Target, the translationally-controlled tumor protein homolog of Aspergillus oryzae: MIIYKDILTGDEIISDAFNLKEVDNILWEVDCRNITIGDENIQLEGANPSAEGEDDDAGGAGNAEQVLDIKHNFRLNDYPKLEKDEYKKAIKGYMKKVLAKLEEKKAPEETIKEFKENAQTALKRILANYKDYDVLVGESFGADAMHILINYREDGVTPYATFWKHGLEEYKV

Starting design, an 88-residue minibinder: SDAGFEKLSGADQKIVLRAREVLDELLPAAKEALKKDPKYEAPVIDAKLNLHVLKKATPEQAKKIIASSERTIAEVRAFLAEEEAKEQ

Here is the predicted structure of the unmutated complex.
């Protein structure tokens, strides 16, 4: 199992237990699921034969909260979304820091070239859809955290997360 | 709004207030550093966004913000001290 850490903050933010789909040679998109969390635990539909109404509304229904599986699994935090013009400035600074970290770690020249050459295309796509995103950040609220972008697929029901591939570092467990 | 804050115990409220104090110390220092080096724009933005997070933060989130902000304060203060030494 490979856990991916935010290369700038060290927070664990995704793993290869999820299907990491590469987009534009610079992004990973991950289809997510909303899971239900009650006061005590997560319950699977049909996995609890005694859930037949001992509590008023199927256990946690009254206080149940839906949360993205990646948010729960990696203790990610909801975060305010920057205004579009502020995001343009912030993401350029983020990319400079990612590039500097890649150079410090002596990443392969091809990896650095891949990041530099594909950034503008990915940014254009993100900015074109910017109003539709919500944002998550890693557990630590660290400075320079990757803003993980959350949207829904065209089916309107499948949430997905977008990560900067080069802002991730492998950590083998 | 402070609706989430008002529901916390007094001890937990103190944790959230401490996180605000730390961010209120960080933000002006990060702004000063930004005048000298654009890499500090992210710390300024992050501090502002984290102040918004605190309006509804849990005590656990507030503790994380304290720890992260204290690390950033140390980095910013070290940078400013180095810059002051160059100017004599």
């Amino acid at each position: 199992m490979i856990i991916y850490k935010d290369i700038l903050t060290g927070d664990e933010i995704i793993s290869d237990a999820f299907n990491l789909k590469e987009v534009d040679n610079i992004l990973w998109e991950v289809d997510c699921r909303n899971i239900t969390i009650g006061d005590e635990n997560i319950q699977l539909e049909g996995a609890n034969p005694s859930a037949e109404g001992e509590d008023d509304d199927a256990g946690g229904a009254g206080n149940a909260e839906q949360v993205l599986d990646i948010k729960h699994n990696f203790r990610l935090n909801d975060y305010p979304k920057l205004e579009k013009d502020e995001y343009k400035k912030a993401i350029k600074g983020y990319m400079k820091k990612v590039l500097a970290k890649l150079e410090e770690k002596k990443a392969p020249e091809e990896t650095i070239k891949e990041f530099k050459e594909n950034a503008q295309t990915a940014l254009k796509r993100i900015l074109a859809n910017y109003k539709d995103y919500d944002v998550l950040v890693g557990e630590s609220f660290g400075a320079d955290a990757m803003h993980i972008l959350i949207n829904y697929r065209e089916d309107g029901v499948t949430p997905y997360a977008t990560f900067w591939k080069h802002g991730l570092e492998e950590y083998k467990v | 709004s402070d609706a989430g804050f008002e529901k916390l115990s007094g001890a937990d409220q103190k944790i959230v207030l401490r996180a605000r104090e730390v961010l209120d110390e960080l933000l002006p220092a990060a702004k000063e550093a930004l005048k000298k080096d654009p890499k500090y724009e992210a710390p300024v933005i992050d501090a502002k966004l984290n102040l918004h997070v605190l309006k509804k933060a849990t005590p656990e989130q507030a503790k994380k913000i304290i720890a992260s902000s204290e690390r950033t304060i140390a980095e910013v203060r070290a940078f400013l001290a180095e810059e002051e030494a160059k100017e004599q």

The site comprised two target loops, one bearing Y79, P80 and L82 and the other spanning E139 to H147, together with a helical surface from E86 to A100. Helix 3 of the starting binder laid I45, L49, H52 and V53 against the first loop, while helix 4 gathered Q61, K64, I65 and S68 around target F141. All structures and binding outcomes described here were predicted, not measured.

Variant K39M+K64N had higher predicted affinity than the starting design. On binder helix 3, K39 had only grazed target K97, whereas methionine rested against both K96 and K97, plausibly covering their aliphatic stems without charge repulsion. On helix 4, N64 traded a salt bridge with target E139 for a hydrogen bond to its backbone, keeping contact with S140 but not F141. The two contributions could not be separated, and both substitutions were carried forward.

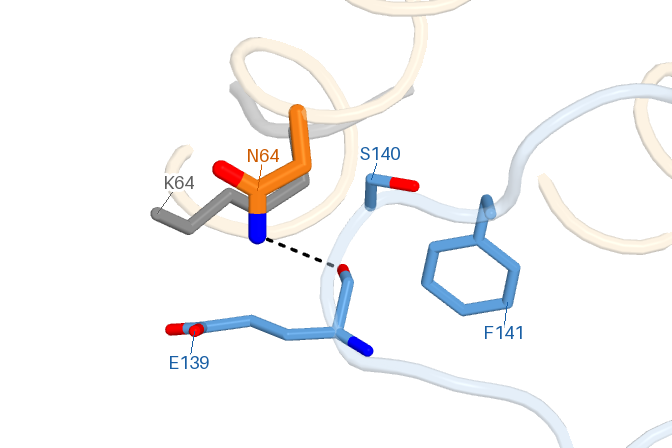
K64->N beside target E139, S140 and F141, with the old side chain in gray, the new one in orange and target residues in blue. In every panel, a dashed line is a polar contact in that particular model; the text goes by what most predictions agree on, which may be fewer bonds.

As for D37->E+A42->F, the binder was predicted to bind worse than the best design so far. Loop position 37 remained at the fringe of target K96. On helix 3, A42 had sat against target Y94, and phenylalanine also reached A90, G93, D144, A145 and H147, while binder H52 lost target P80. The ring may have been too bulky for this space, although it was not tested alone.

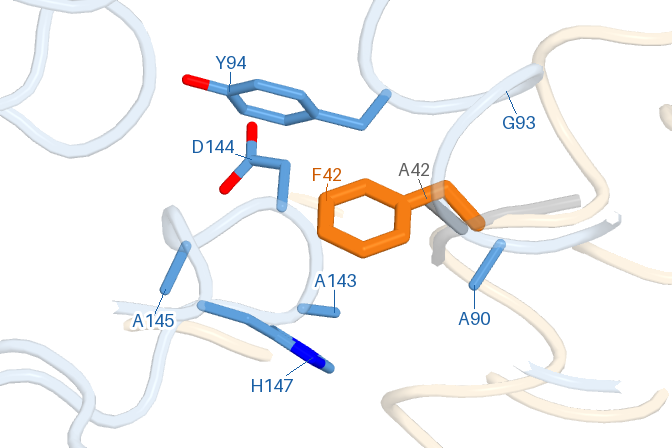
A42->F among target A90, G93, Y94, A143, D144, A145 and H147.

The M39->Y variant was expected to bind the target about as tightly as the best design so far. Tyrosine lay against target K97 and hydrogen-bonded to it through the binder backbone, but gave up the contact with K96. The exchange appeared roughly even, and M39 was retained.

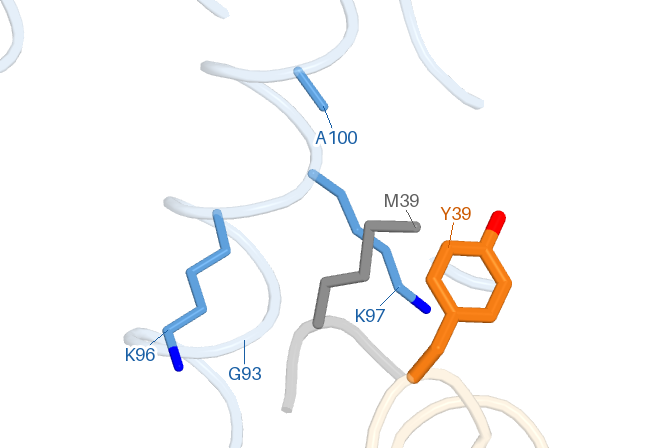
M39->Y near target G93, K96, K97 and A100.

Variant N50->P had far lower predicted affinity than the best design so far. From helix 3, N50 had leaned on target Y79 and hydrogen-bonded to both that residue and the backbone of F141, linking the two target loops. No reliable binding arrangement emerged with proline, which lacks the side-chain amide and probably also disturbed the helix.

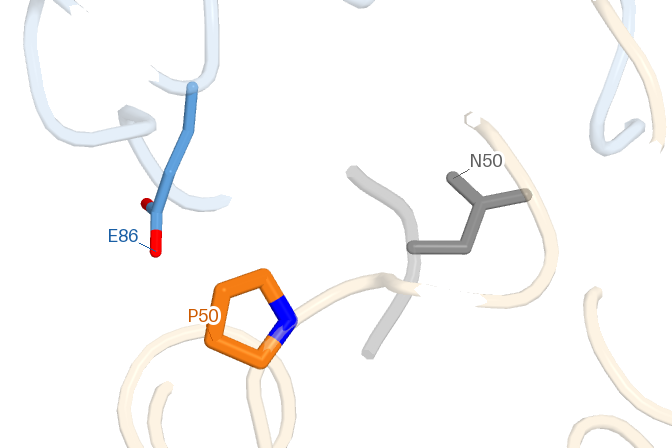
N50->P with target E86, the old binder superimposed on the new pose.

With N50->W+E75->Q, the binder ended up binding far worse in the prediction and could not be placed with confidence. Tryptophan replaced the compact amide between target Y79 and F141 with a large ring system. On helix 4, glutamine removed the charge that had paired E75 with target K97. Either change could have been responsible.

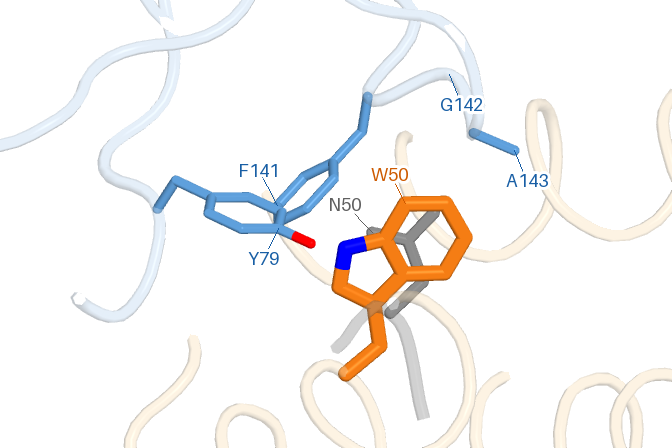
N50->W with target Y79, F141, G142 and A143.

Compared with the best design so far, the Y40->E variant was expected to bind about as tightly. Y40, on helix 3, had only brushed target K97, and glutamate found no lasting partner despite the nearby positive charge. The position seemed peripheral, and tyrosine was kept.

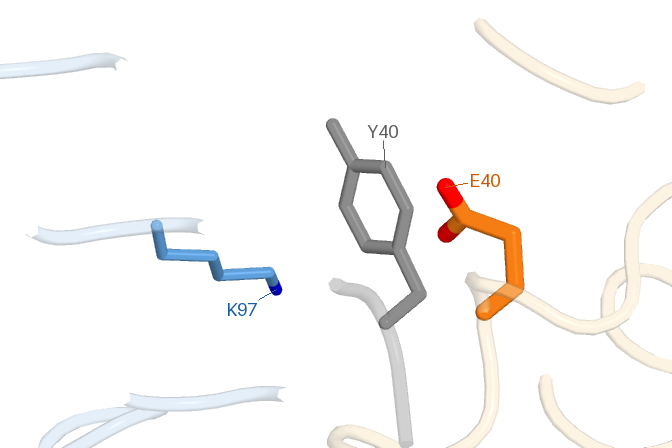
Y40->E near target K97.

Variant L49->A+V53->F had lower computed affinity than the best design so far. Both positions lay on helix 3: A49 still met target Y79 and P80 but no longer reached L82, while F53 kept target P80 and F141 but lost Y79. The binder shifted, and its M39 left target K96 and K97. Added bulk at one position apparently did not compensate for bulk removed a turn away.

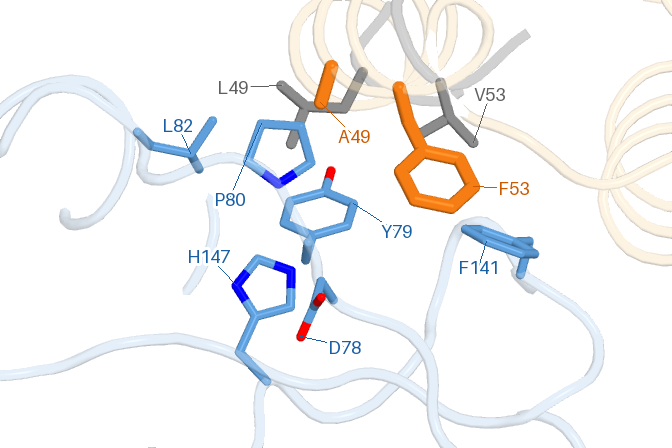
L49->A+V53->F against target Y79, P80, L82 and F141.

As for L49->Y, the modelled binder bound about as well as before. Tyrosine preserved the contacts with target Y79, P80 and L82 and added hydrogen bonds to E86 and the backbone of E83. Elsewhere, binder K48 gained a salt bridge with target E86, but binder D46 lost its hydrogen bond to target H147. The new polar interactions brought no clear net benefit, and L49 stayed.

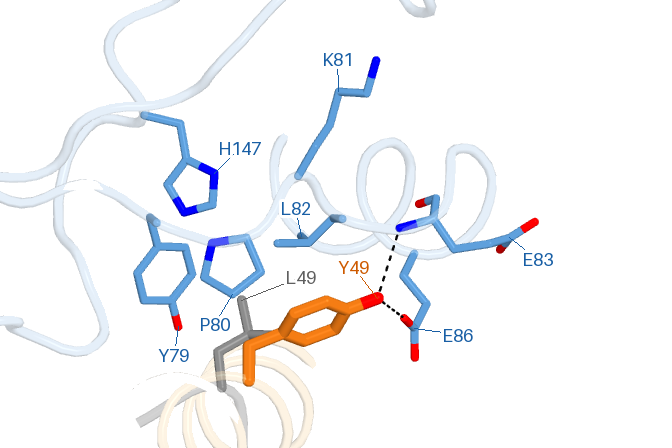
L49->Y with target Y79, P80, L82, E83 and E86.

The Q61->N variant was expected to bind slightly more tightly than the best design so far. The shorter amide on helix 4 stayed against target F141 but gave up a hydrogen bond to N77, and binder S68 lost its bond to the target F141 backbone. These losses did not explain the small gain. N61 was carried forward with M39 and N64.

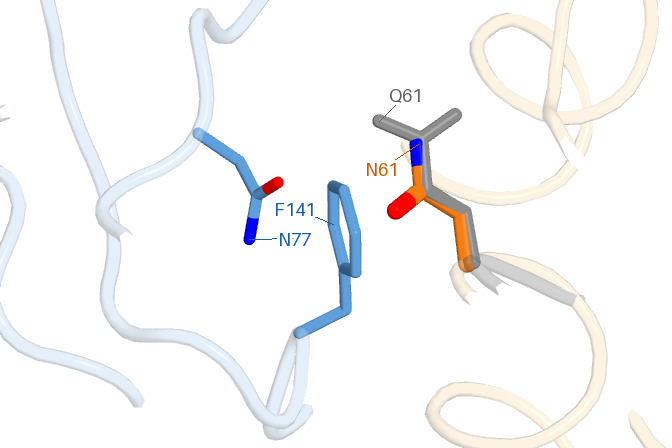
Q61->N beside target N77 and F141.

Variant E75->Y had far lower predicted affinity than this updated design. On helix 4, E75 had formed a salt bridge with target K97 while lying near the like-charged D144. Tyrosine made no persistent contact, and binder M39, A42 and P43 lost their contacts with target K96, Y94 and A143, respectively. The salt bridge probably outweighed any repulsion and may have helped seat the start of helix 3.

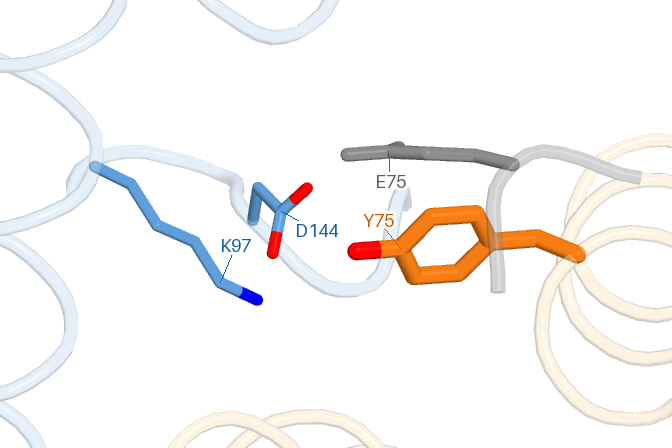
E75->Y near target K97 and D144.

With I45->R+L49->V, predicted binding ended up far worse, and no dependable pose was obtained. These helix 3 residues had formed a nonpolar patch, I45 covering target L82, K89 and A90, and L49 covering target Y79, P80 and L82. Arginine would have brought a positive charge near target K89, while valine is shorter than leucine and less suited to a helix. Their effects were not separated.

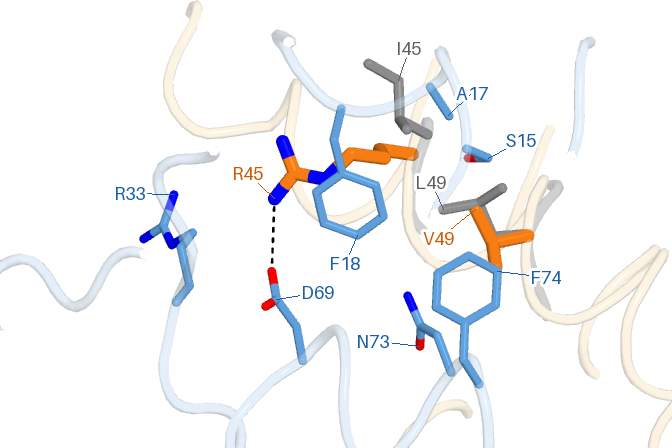
I45->R+L49->V with target S15, A17, F18, R33, D69, N73 and F74, the old binder superimposed on the new pose.

The H52->Y variant was expected to bind more weakly than the best design so far. Either ring at this helix 3 position rested on target P80. Elsewhere, binder P43 moved from target A143 to K97, and binder E60 gained a salt bridge with target R75. The contacts offered no clear reason for the decline.

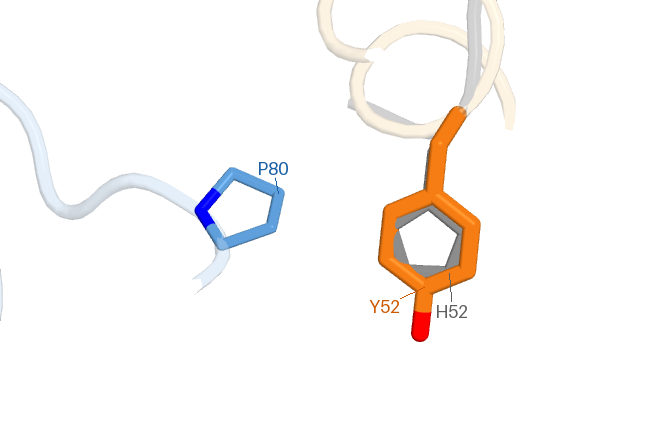
H52->Y against target P80.

Variant V53->L+N64->K had lower modelled affinity than the best design so far. Leucine on helix 3 touched target Y79, P80 and F141, as valine had. Lysine on helix 4 restored the salt bridge with target E139 at the expense of the bond to its backbone and the contact with S140. This agreed with the first variant in suggesting a preference for N64, although neither comparison isolated it.

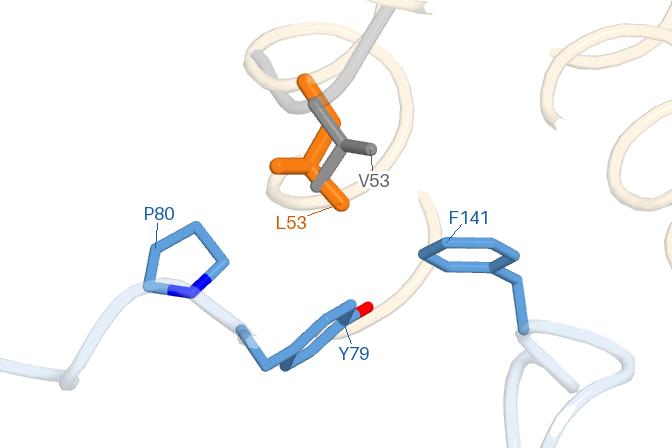
V53->L against target Y79, P80 and F141.

As for A42->D+D46->N, the binder was computed to bind worse. On helix 3, D42 exchanged contact with target Y94 for a salt bridge with K97, but lay close to the negative D144. N46 hydrogen-bonded to target Y79 and the backbones of F141 and G142 while losing H147, and binder M39 came away from target K96 and K97. Moving the negative charge one turn along the helix may have cost more in packing than the new bonds returned.

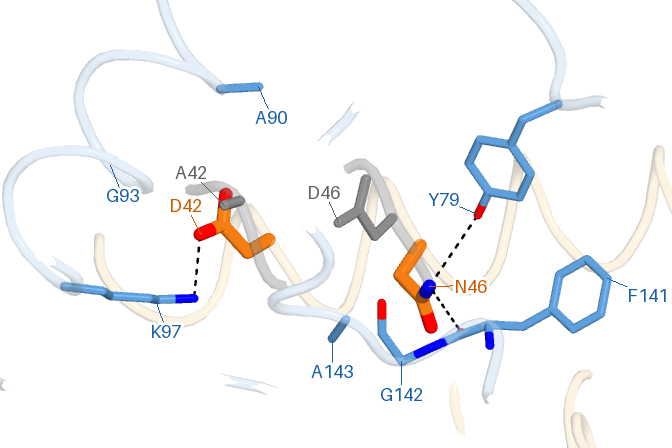
A42->D+D46->N among target Y79, A90, G93, K97, F141, G142 and A143.

The P38->W variant was expected to bind far more weakly than the best design so far. Proline, at the start of helix 3, had only skimmed target G93 and K96. Tryptophan settled against K96, but binder M39, E41 and A42 lost target K96, K89 and Y94, respectively. The large ring may have displaced its neighbors, or proline may have been needed to shape the first helical turn.

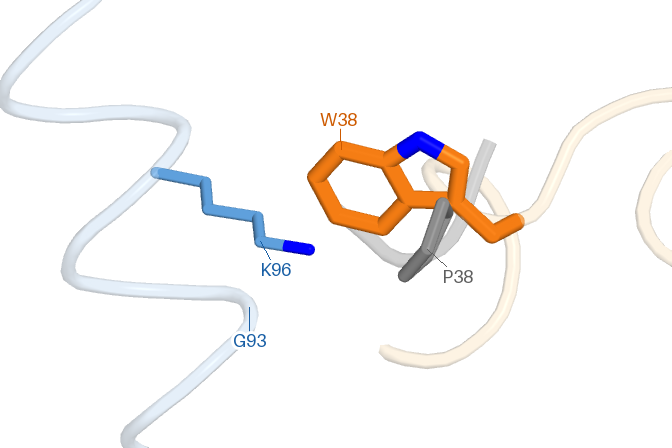
P38->W near target G93 and K96.

Variant D46->Y+L49->M had far lower predicted affinity than the best design so far. On helix 3, methionine kept the same target partners as leucine. Y46 lost the hydrogen bonds to target Y79 and H147, bonding instead to the F141 backbone and lying against G142 and A143. The binder shifted, and its M39 and E41 lost their packing on the target helix. Crowding at position 46 was a plausible cause, but a contribution from M49 could not be excluded.

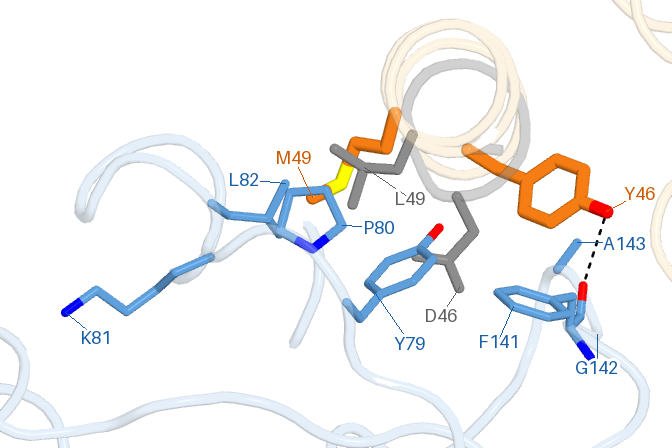
D46->Y+L49->M with target Y79, P80, L82, F141, G142 and A143.

With M39->K+L49->I, the binder ended up with far worse predicted binding and no trustworthy placement. Lysine returned a positive charge to the position that had faced target K96 and K97, and isoleucine altered the shape that had fitted target Y79, P80 and L82. Because the starting design had docked with K39, the result suggested that branching near the backbone was unfavorable at position 49, in line with the earlier valine variant.

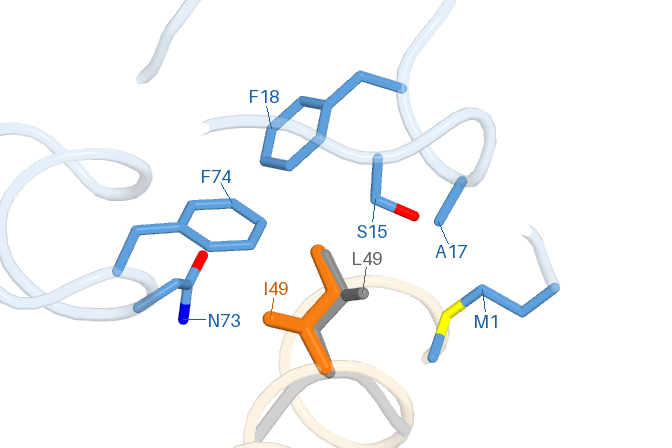
L49->I with target M1, S15, A17, F18, N73 and F74, the old binder superimposed on the new pose.

The P43->T+H52->L variant was expected to bind slightly more tightly than the best design so far. On helix 3, P43 had rested on target A143, whereas threonine hydrogen-bonded to target D144 through both its side chain and its backbone, offering donors that proline lacks. L52 made only marginal contact with target P80, while binder Y40 and A42 gained contacts with target K97 and G93, respectively. The new bonds might account for the small gain, but neither substitution was tested alone. Both were carried forward.

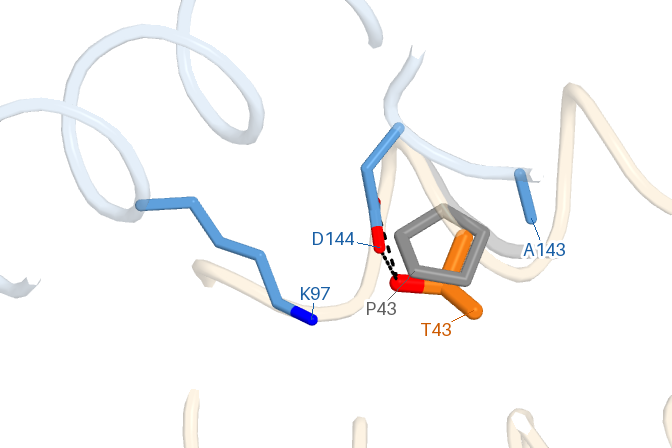
P43->T beside target K97, A143 and D144.

Variant M39->Q+A42->T had a predicted affinity similar to that of the best design so far. On helix 3, glutamine lay along target K96 and K97 much as methionine had. Threonine kept target G93 and Y94, lost A90, and reached K97 and D144. These modest, uncharged replacements appeared to be tolerated together, but were not adopted.

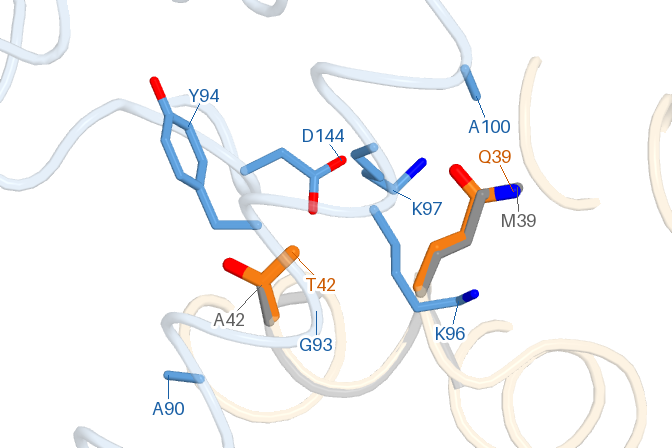
M39->Q+A42->T among target A90, G93, Y94, K96, K97, A100 and D144.

The best design overall carried K39->M+P43->T+H52->L+Q61->N+K64->N. It had a confidently modelled interface and was predicted to bind far better than the starting design.

Final design: SDAGFEKLSGADQKIVLRAREVLDELLPAAKEALKKDPMYEATVIDAKLNLLVLKKATPENAKNIIASSERTIAEVRAFLAEEEAKEQ

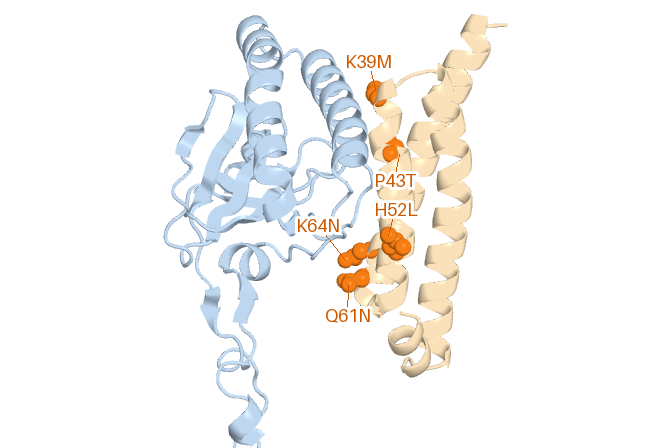
The final complex, with the target in pale blue, the binder in pale orange and side chains that differ from the start as orange spheres.

Taken together, the predictions favored a nonpolar stripe of binder I45, L49 and V53 across target Y79, P80, L82 and F141, supported by binder N61 and I65 on F141. Position 49 accepted leucine or tyrosine, whereas variants containing alanine, valine, isoleucine or methionine fared worse, each alongside a second substitution. Both variants that enlarged V53 also declined, with the same caveat. Beside this stripe, compact polar residues were favored: N50 linking target Y79 to the F141 backbone, D46 bonding to target H147, T43 to target D144, and N64 to the backbone of target E139.

Toward the target helix, the predictions favored binder E75 paired with target K97, proline at position 38, a small neutral residue at 42, and an uncharged side chain such as methionine, tyrosine or glutamine at 39. Position 40 accepted tyrosine or glutamate. Single substitutions argued against proline at 50, tryptophan at 38, and tyrosine at 75 or 52. Paired substitutions argued less directly against positive charge at 39, 45 or 64, aspartate at 42, and large rings at 42, 46 or 50. Additional contacts alone did not ensure higher predicted affinity, particularly when they came at the expense of existing packing.